Interviewer: The target is an MPN domain-containing protein from Gammaproteobacteria: MAFTSTQAARDWLKLKMAGLEREEFIVLYLNQQNQLIAHETLFTGTINSTEVHPREVVKRALYFNAAAVIIAHNHPSGDPTPSQADKTITLRLMQALALVDIHLLDHLVVGGMEIVSFAERGWL

The starting design is a 63-residue minibinder: MTIEEQRREAREALEELAEDHSPEAIEIVMSIVDDLDAEIFVRRLRRARRQVRRRRARKRRRQ

In silico complex, binder last:
Amino acid sequence: MAFTSTQAARDWLKLKMAGLEREEFIVLYLNQQNQLIAHETLFTGTINSTEVHPREVVKRALYFNAAAVIIAHNHPSGDPTPSQADKTITLRLMQALALVDIHLLDHLVVGGMEIVSFAERGWL
Amino acid sequence: MTIEEQRREAREALEELAEDHSPEAIEIVMSIVDDLDAEIFVRRLRRARRQVRRRRARKRRRQ
Repeated sequence: MAFTSTQAARDWLKLKMAGLEREEFIVLYLNQQNQLIAHETLFTGTINSTEVHPREVVKRALYFNAAAVIIAHNHPSGDPTPSQADKTITLRLMQALALVDIHLLDHLVVGGMEIVSFAERGWL
Repeated sequence: MTIEEQRREAREALEELAEDHSPEAIEIVMSIVDDLDAEIFVRRLRRARRQVRRRRARKRRRQ
């Protein structure tokens, strides 16, 4: 499956994540042609306790030999507005992945049927 | 090249990169050096190191 457009990735994620009752953090691993190699749910949590470990994301991206990644998570509240913690983890991941030549293309936050894209907002 | 030699090269590359990158990012990648298939890891770090060296060389020529 090739994610050659942001809209295709957003539509897929809405269907996968819109009804979830817990926070889930998903990573999409892409090759140099931005084709999906694999996807994983790396973290799940309870309300207010989801913890993303950047070292695990970097390890899995290297395992798949990814050229790029898209990260996504949901807010069970239905509000897709990124928190400060979301912005902080995004920067941490981008900086770590860049050291190993992996491009963080976007972070998509799903709240109900709405998505906020970090890239669309100019935050990446 | 042995795994131990690859891991040593990875640590040396990260130390060289530390001046030009976030300390937290360096710490994250340093923490996984021993956990990985080193060939892919070292190859990607070599690219990053070459980019920093090219930037430093250009900076010196413009002075």

How does it sit?

Designer: Its second and third helices cover a hydrophobic patch formed by the target's V58, L62, A96, L99 and V100. Around the rim, binder E24 pairs with target R92, D35 with R55 and K59, and R47 with D101. Residues we discuss up to position 52 are the binder's, and higher ones are the target's. All structures and changes in binding here are computed, not measured.

Interviewer: Starting from that reference, what do L17I, I28K, L45R and R47H do together?

Designer: L17 rests on L99, I28 on P54, R55 and A96, and L45 grazes L99 and V100, while R47 pairs with D101. The design is far inferior by the score, with no reliable placement. Putting charges at hydrophobic positions may be costly, but no substitution is isolated.

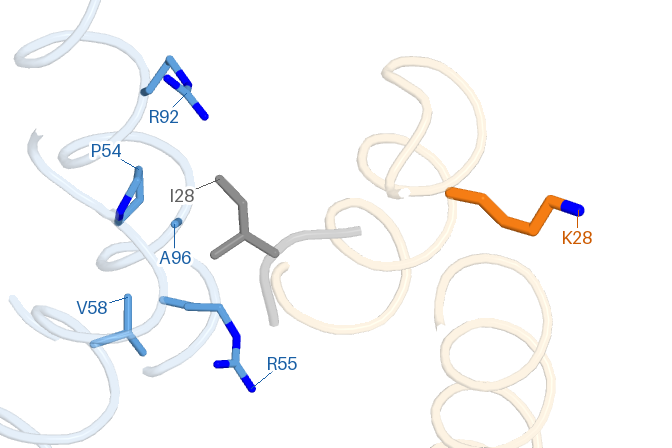
I28K near target P54, R55 and A96, with the old side chain gray, the new one orange and target residues blue. Throughout, dashed lines are the polar contacts of just the one model drawn; some don't hold up in repeat predictions, and the text doesn't count them.

Interviewer: What about S31Q alone?

Designer: S31 hydrogen-bonds to R55, including through the backbone. The predicted effect is negative. Glutamine touches R55 but loses the hydrogen bonds, suggesting that the short serine fits this spacing better.

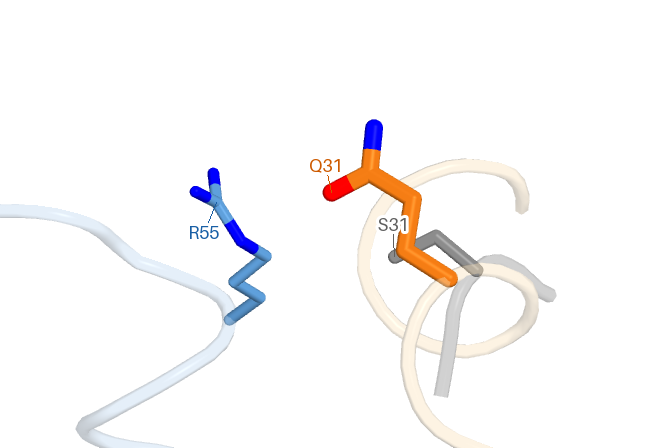
S31Q beside target R55.

Interviewer: And shortening an acid, with E24D?

Designer: E24 lies against R92 and forms a salt bridge with it. The modelled interface improves, and this becomes the reference. Aspartate keeps the bridge and A25 gains contact with A96, so perhaps the shorter acid lets the helix settle closer.

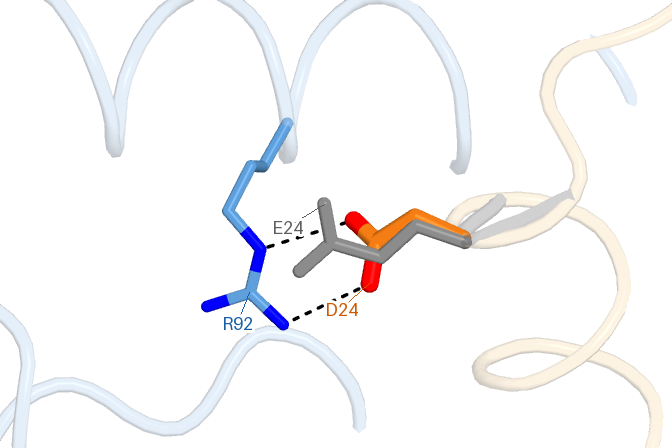
E24D beside target R92.

Interviewer: How do D35Y, L36Y, F41N and L45F fare?

Designer: D35 pairs with R55 and K59, L36 touches K59 and L62, F41 covers L62 and V100, and L45 is marginal. This is a much poorer predicted binder, without a dependable pose. Losing both the acid and the hydrophobic F41 could explain it.

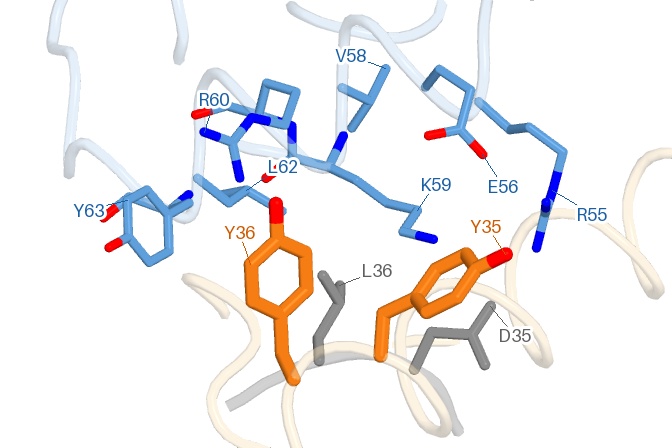
L36Y and D35Y near target R55, K59 and L62.

Interviewer: What happens with V52A?

Designer: V52, in the third helix, has no steady target contact. The design is inferior by the score. Alanine makes none either, but contacts shift elsewhere: L14 and V29 gain some, while I26, L36 and F41 lose some. Any effect is presumably indirect.

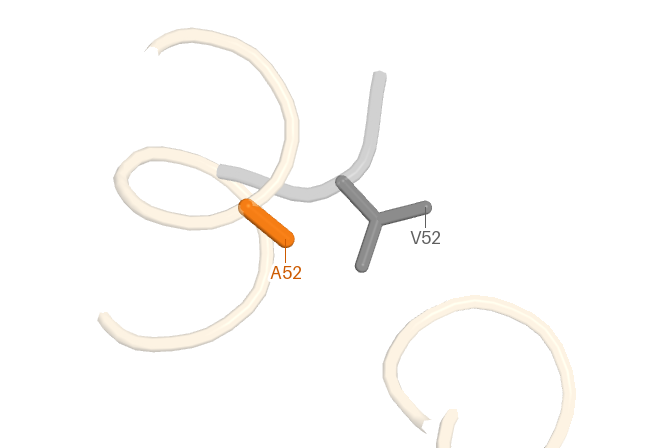
V52A, with no target residue close enough to draw.

Interviewer: Suppose an acid grows longer, with D35E?

Designer: D35 bridges R55 and K59 from a loop. The modelled interface deteriorates. Glutamate keeps both bridges, so its own contacts don't explain this. Elsewhere, H21 and I26 lose L99 and V29 trades A96 for V100, although L14 reaches L99.

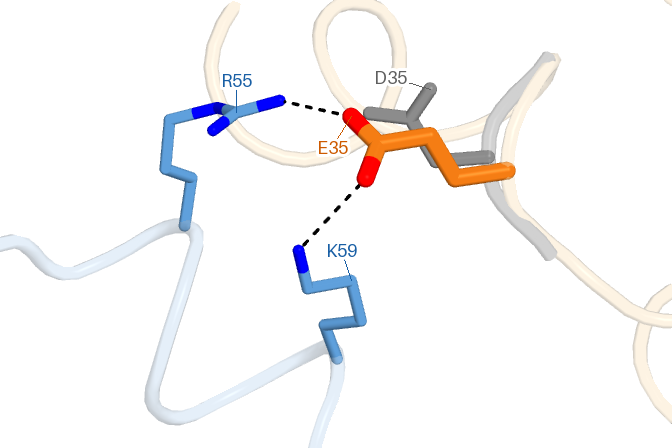
D35E with target R55 and K59.

Interviewer: What does A25I do?

Designer: A25 sits against Q95 and A96. The predicted effect is strongly negative, and the binder's position becomes uncertain. There is probably too little room between these helices for a bulky, branched side chain.

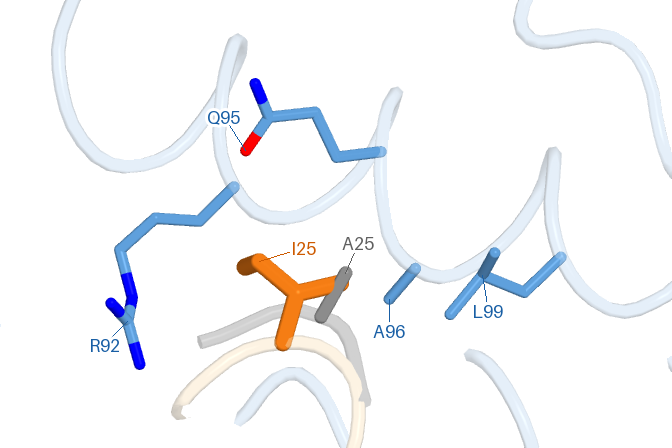
A25I near target R92, Q95, A96 and L99.

Interviewer: And H21F?

Designer: H21 touches L99 from the loop before the second helix. The design is a far poorer predicted binder. Phenylalanine would seem to suit a leucine neighbour, but no trustworthy pose emerges to show what goes amiss.

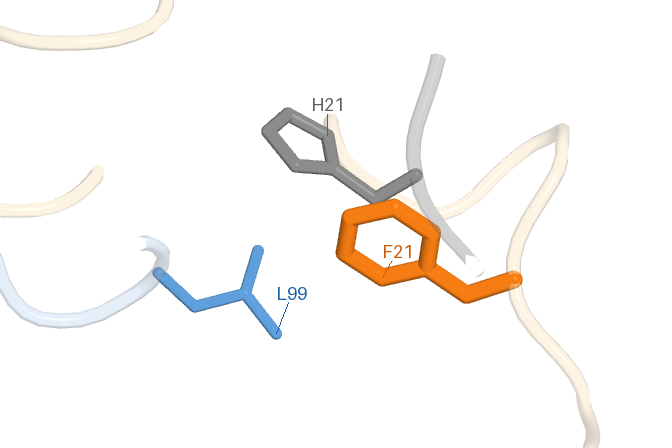
H21F beside target L99.

Interviewer: Take L14R, A25I, I40F and R44Y together.

Designer: L14 has no steady contact, A25 meets Q95 and A96, and I40 brushes L62 and N65. R44 lies on V100 and I102 and hydrogen-bonds to the backbone at N65, A66, V100 and D101. The modelled interface deteriorates sharply, leaving no credible placement. Tyrosine could hardly reproduce that network, but A25I is already damaging alone.

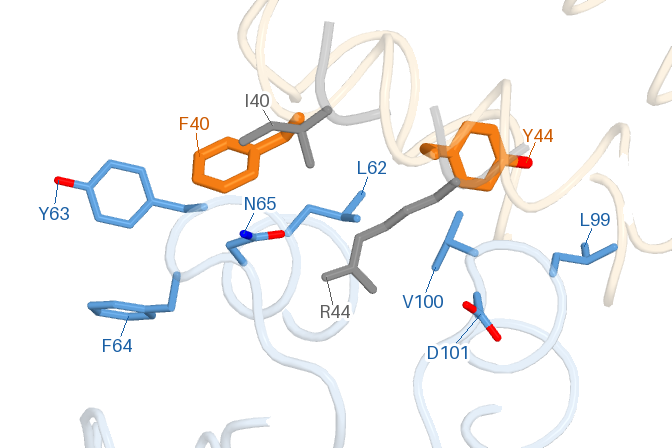
R44Y and I40F near target L62, N65, V100 and D101.

Interviewer: How about H21F, I26V, D35E and A48V?

Designer: H21 and I26 touch L99, A48 just reaches it, and D35 pairs with R55 and K59. This design is far superior by the score and becomes the reference. F21 covers A98 and L99, V48 meets V100 and D101, E35 keeps both bridges, and V26 only skims L99. L14 also gains L99, and V29 gains V100. Broader hydrophobic coverage may be the reason. Yet H21F and D35E were each unfavorable alone, so context matters and no single substitution earns the credit.

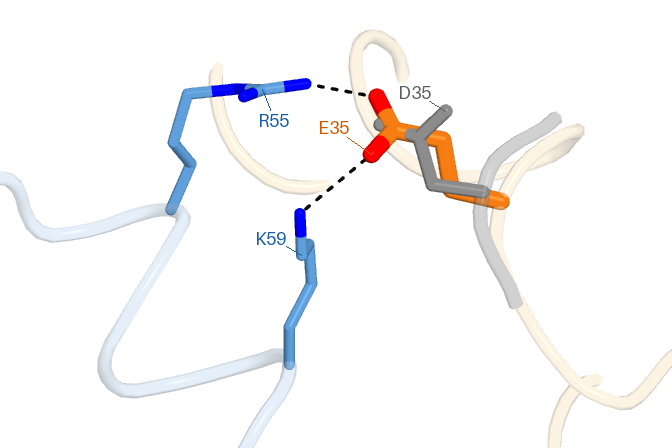
D35E between target R55 and K59.

Interviewer: What comes of F21W, I28Y, I32S and L45Y?

Designer: F21 covers A98 and L99, I28 meets P54, R55 and A96, I32 meets R55, V58 and K59, and L45 is peripheral. The predicted effect is heavily negative, with no convincing pose. Larger rings may crowd the interface while serine removes hydrophobic contact.

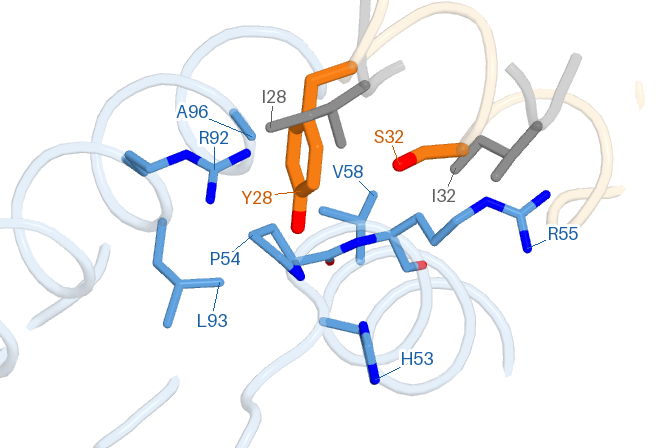
I28Y and I32S near target P54, R55, V58 and A96.

Interviewer: And L14G, L17D, I28V and L36F?

Designer: L14 and L17 both lean on L99, I28 lies by P54, R55 and A96, and L36 by K59 and L62. The result is a much poorer predicted binder that cannot be placed reliably. Glycine and aspartate plausibly strip cover from L99 and unsettle the first helix, though the causes can't be separated.

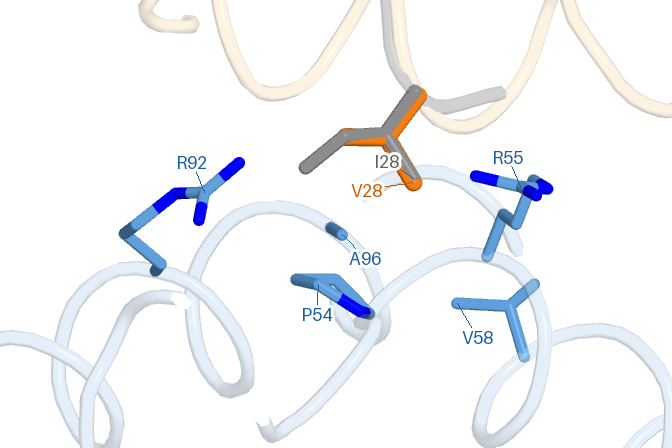
I28V near target P54, R55 and A96.

Interviewer: What about L36V by itself?

Designer: L36 rests against K59 and L62. The modelled interface improves, making this the reference. Valine keeps both partners, while V29 loses V100 and R44 loses L62. The smaller side chain may fit the loop more easily, but the contacts don't explain the gain.

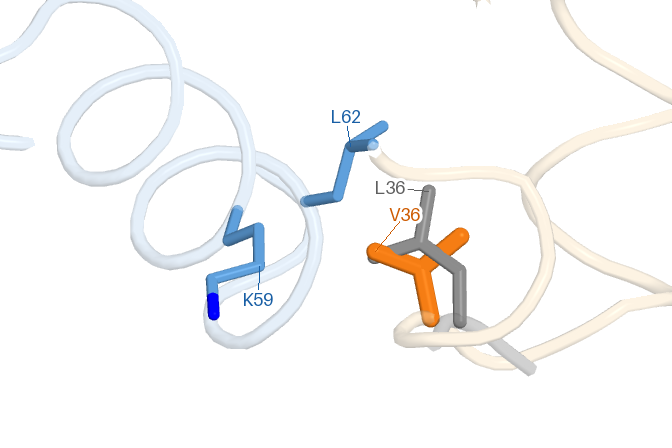
L36V against target K59 and L62.

Interviewer: How does I28T compare?

Designer: I28 contacts P54, R55 and A96. The score is essentially unchanged, so the reference stays. Threonine touches the same residues, perhaps because it shares isoleucine's branched shape.

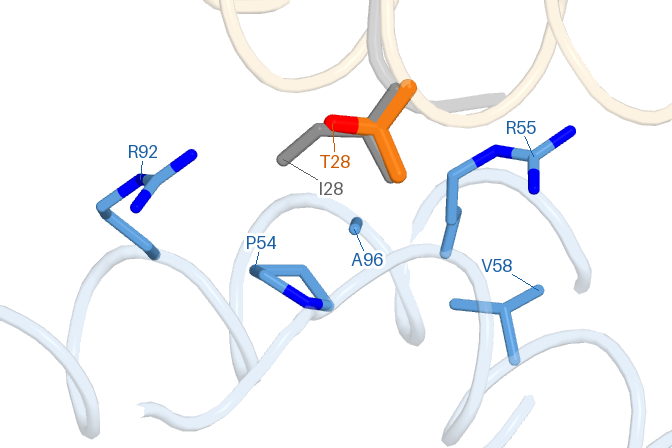
I28T near target P54, R55 and A96.

Interviewer: Now consider L17F, F21Y, D24T and L45F.

Designer: L17 touches L99, F21 spans A98 and L99, D24 pairs with R92, and L45 skirts L99 and V100. The design is markedly inferior by the score. F17 has no steady contact, Y21 keeps only L99, and F45 scarcely reaches it. T24 touches R92 without a salt bridge, and F41 loses L62. These losses probably add up.

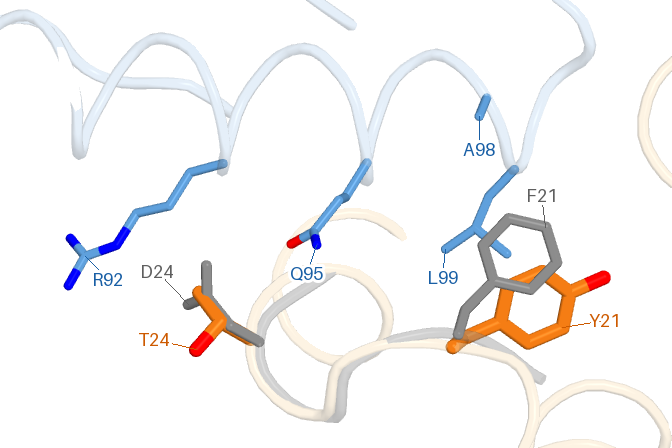
F21Y and D24T near target R92, A98 and L99.

Interviewer: And L45V?

Designer: L45 makes only glancing contact with L99 and V100. The predicted effect is neutral, and isn't carried forward. Valine grazes the same pair, which suggests that leucine's extra length adds little.

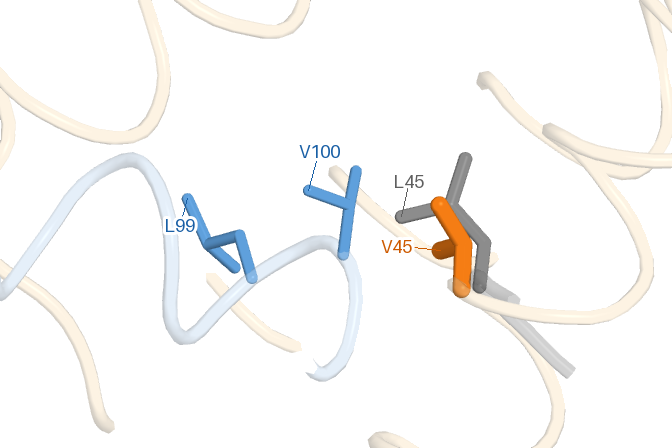
L45V near target L99 and V100.

Interviewer: What if E35D restores the original acid?

Designer: E35 bridges R55 and K59. The design is about as good a predicted binder, and the reference keeps glutamate. Aspartate pairs with R55 and still touches K59, though without that bridge. Either acid appears adequate in this setting.

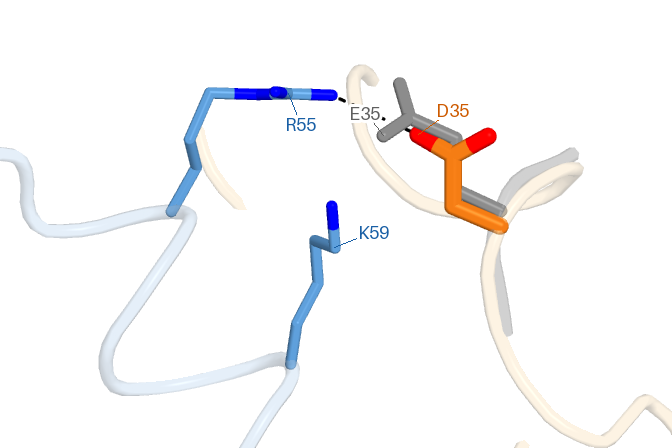
E35D with target R55 and K59.

Interviewer: What do A25G, I28L, R44N and V48I do?

Designer: A25 meets Q95 and A96, I28 meets P54, R55 and A96, R44 holds its hydrogen-bond network, and V48 touches V100 and D101. The modelled interface deteriorates greatly. G25 only brushes L99, N44 retains just V100, and I48 just D101, although L28 adds V58. The D24 bridge and L14's contact also vanish. Asparagine is probably too short to replace arginine, but it isn't tested alone.

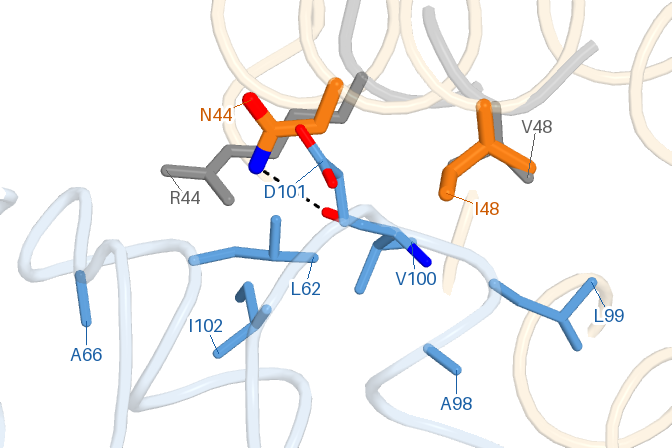
R44N and V48I near target A66, V100, D101 and I102.

Interviewer: Which design is best overall?

Designer: The one carrying H21F, E24D, I26V, D35E, L36V and A48V. It is a far better predicted binder than the start, with a confidently modelled interface.

Its sequence is: MTIEEQRREAREALEELAEDFSPDAVEIVMSIVDEVDAEIFVRRLRRVRRQVRRRRARKRRRQ

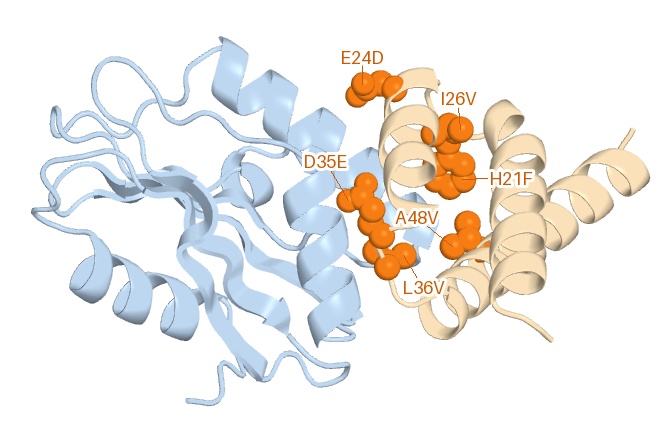
The whole final complex, with the target pale blue, the binder pale orange and side chains changed from the start as orange spheres.

Interviewer: So what does this target want from a binder?

Designer: The predictions favor closely fitted hydrophobic cover. Binder L14, L17, F21 and V29 surround target L99, I32 lies on V58, V36 and F41 on L62, and F41 and V48 on V100. F21 is favorable only as part of a combination.

At the rim they favor complementary polar groups: aspartate at 24 for R92, an acid at 35 for R55 and K59, and serine at 31 for R55. The best design also keeps S22 bonded to Q95, R44 reaching the target's loop backbone, and R47 paired with D101, though none is tested alone. Position 28 tolerates threonine, and 45 valine.

They argue against isoleucine's bulk at 25, glutamine at 31 and trimming V52. Combinations that put charges or larger rings into the hydrophobic face while removing existing contacts also fare poorly.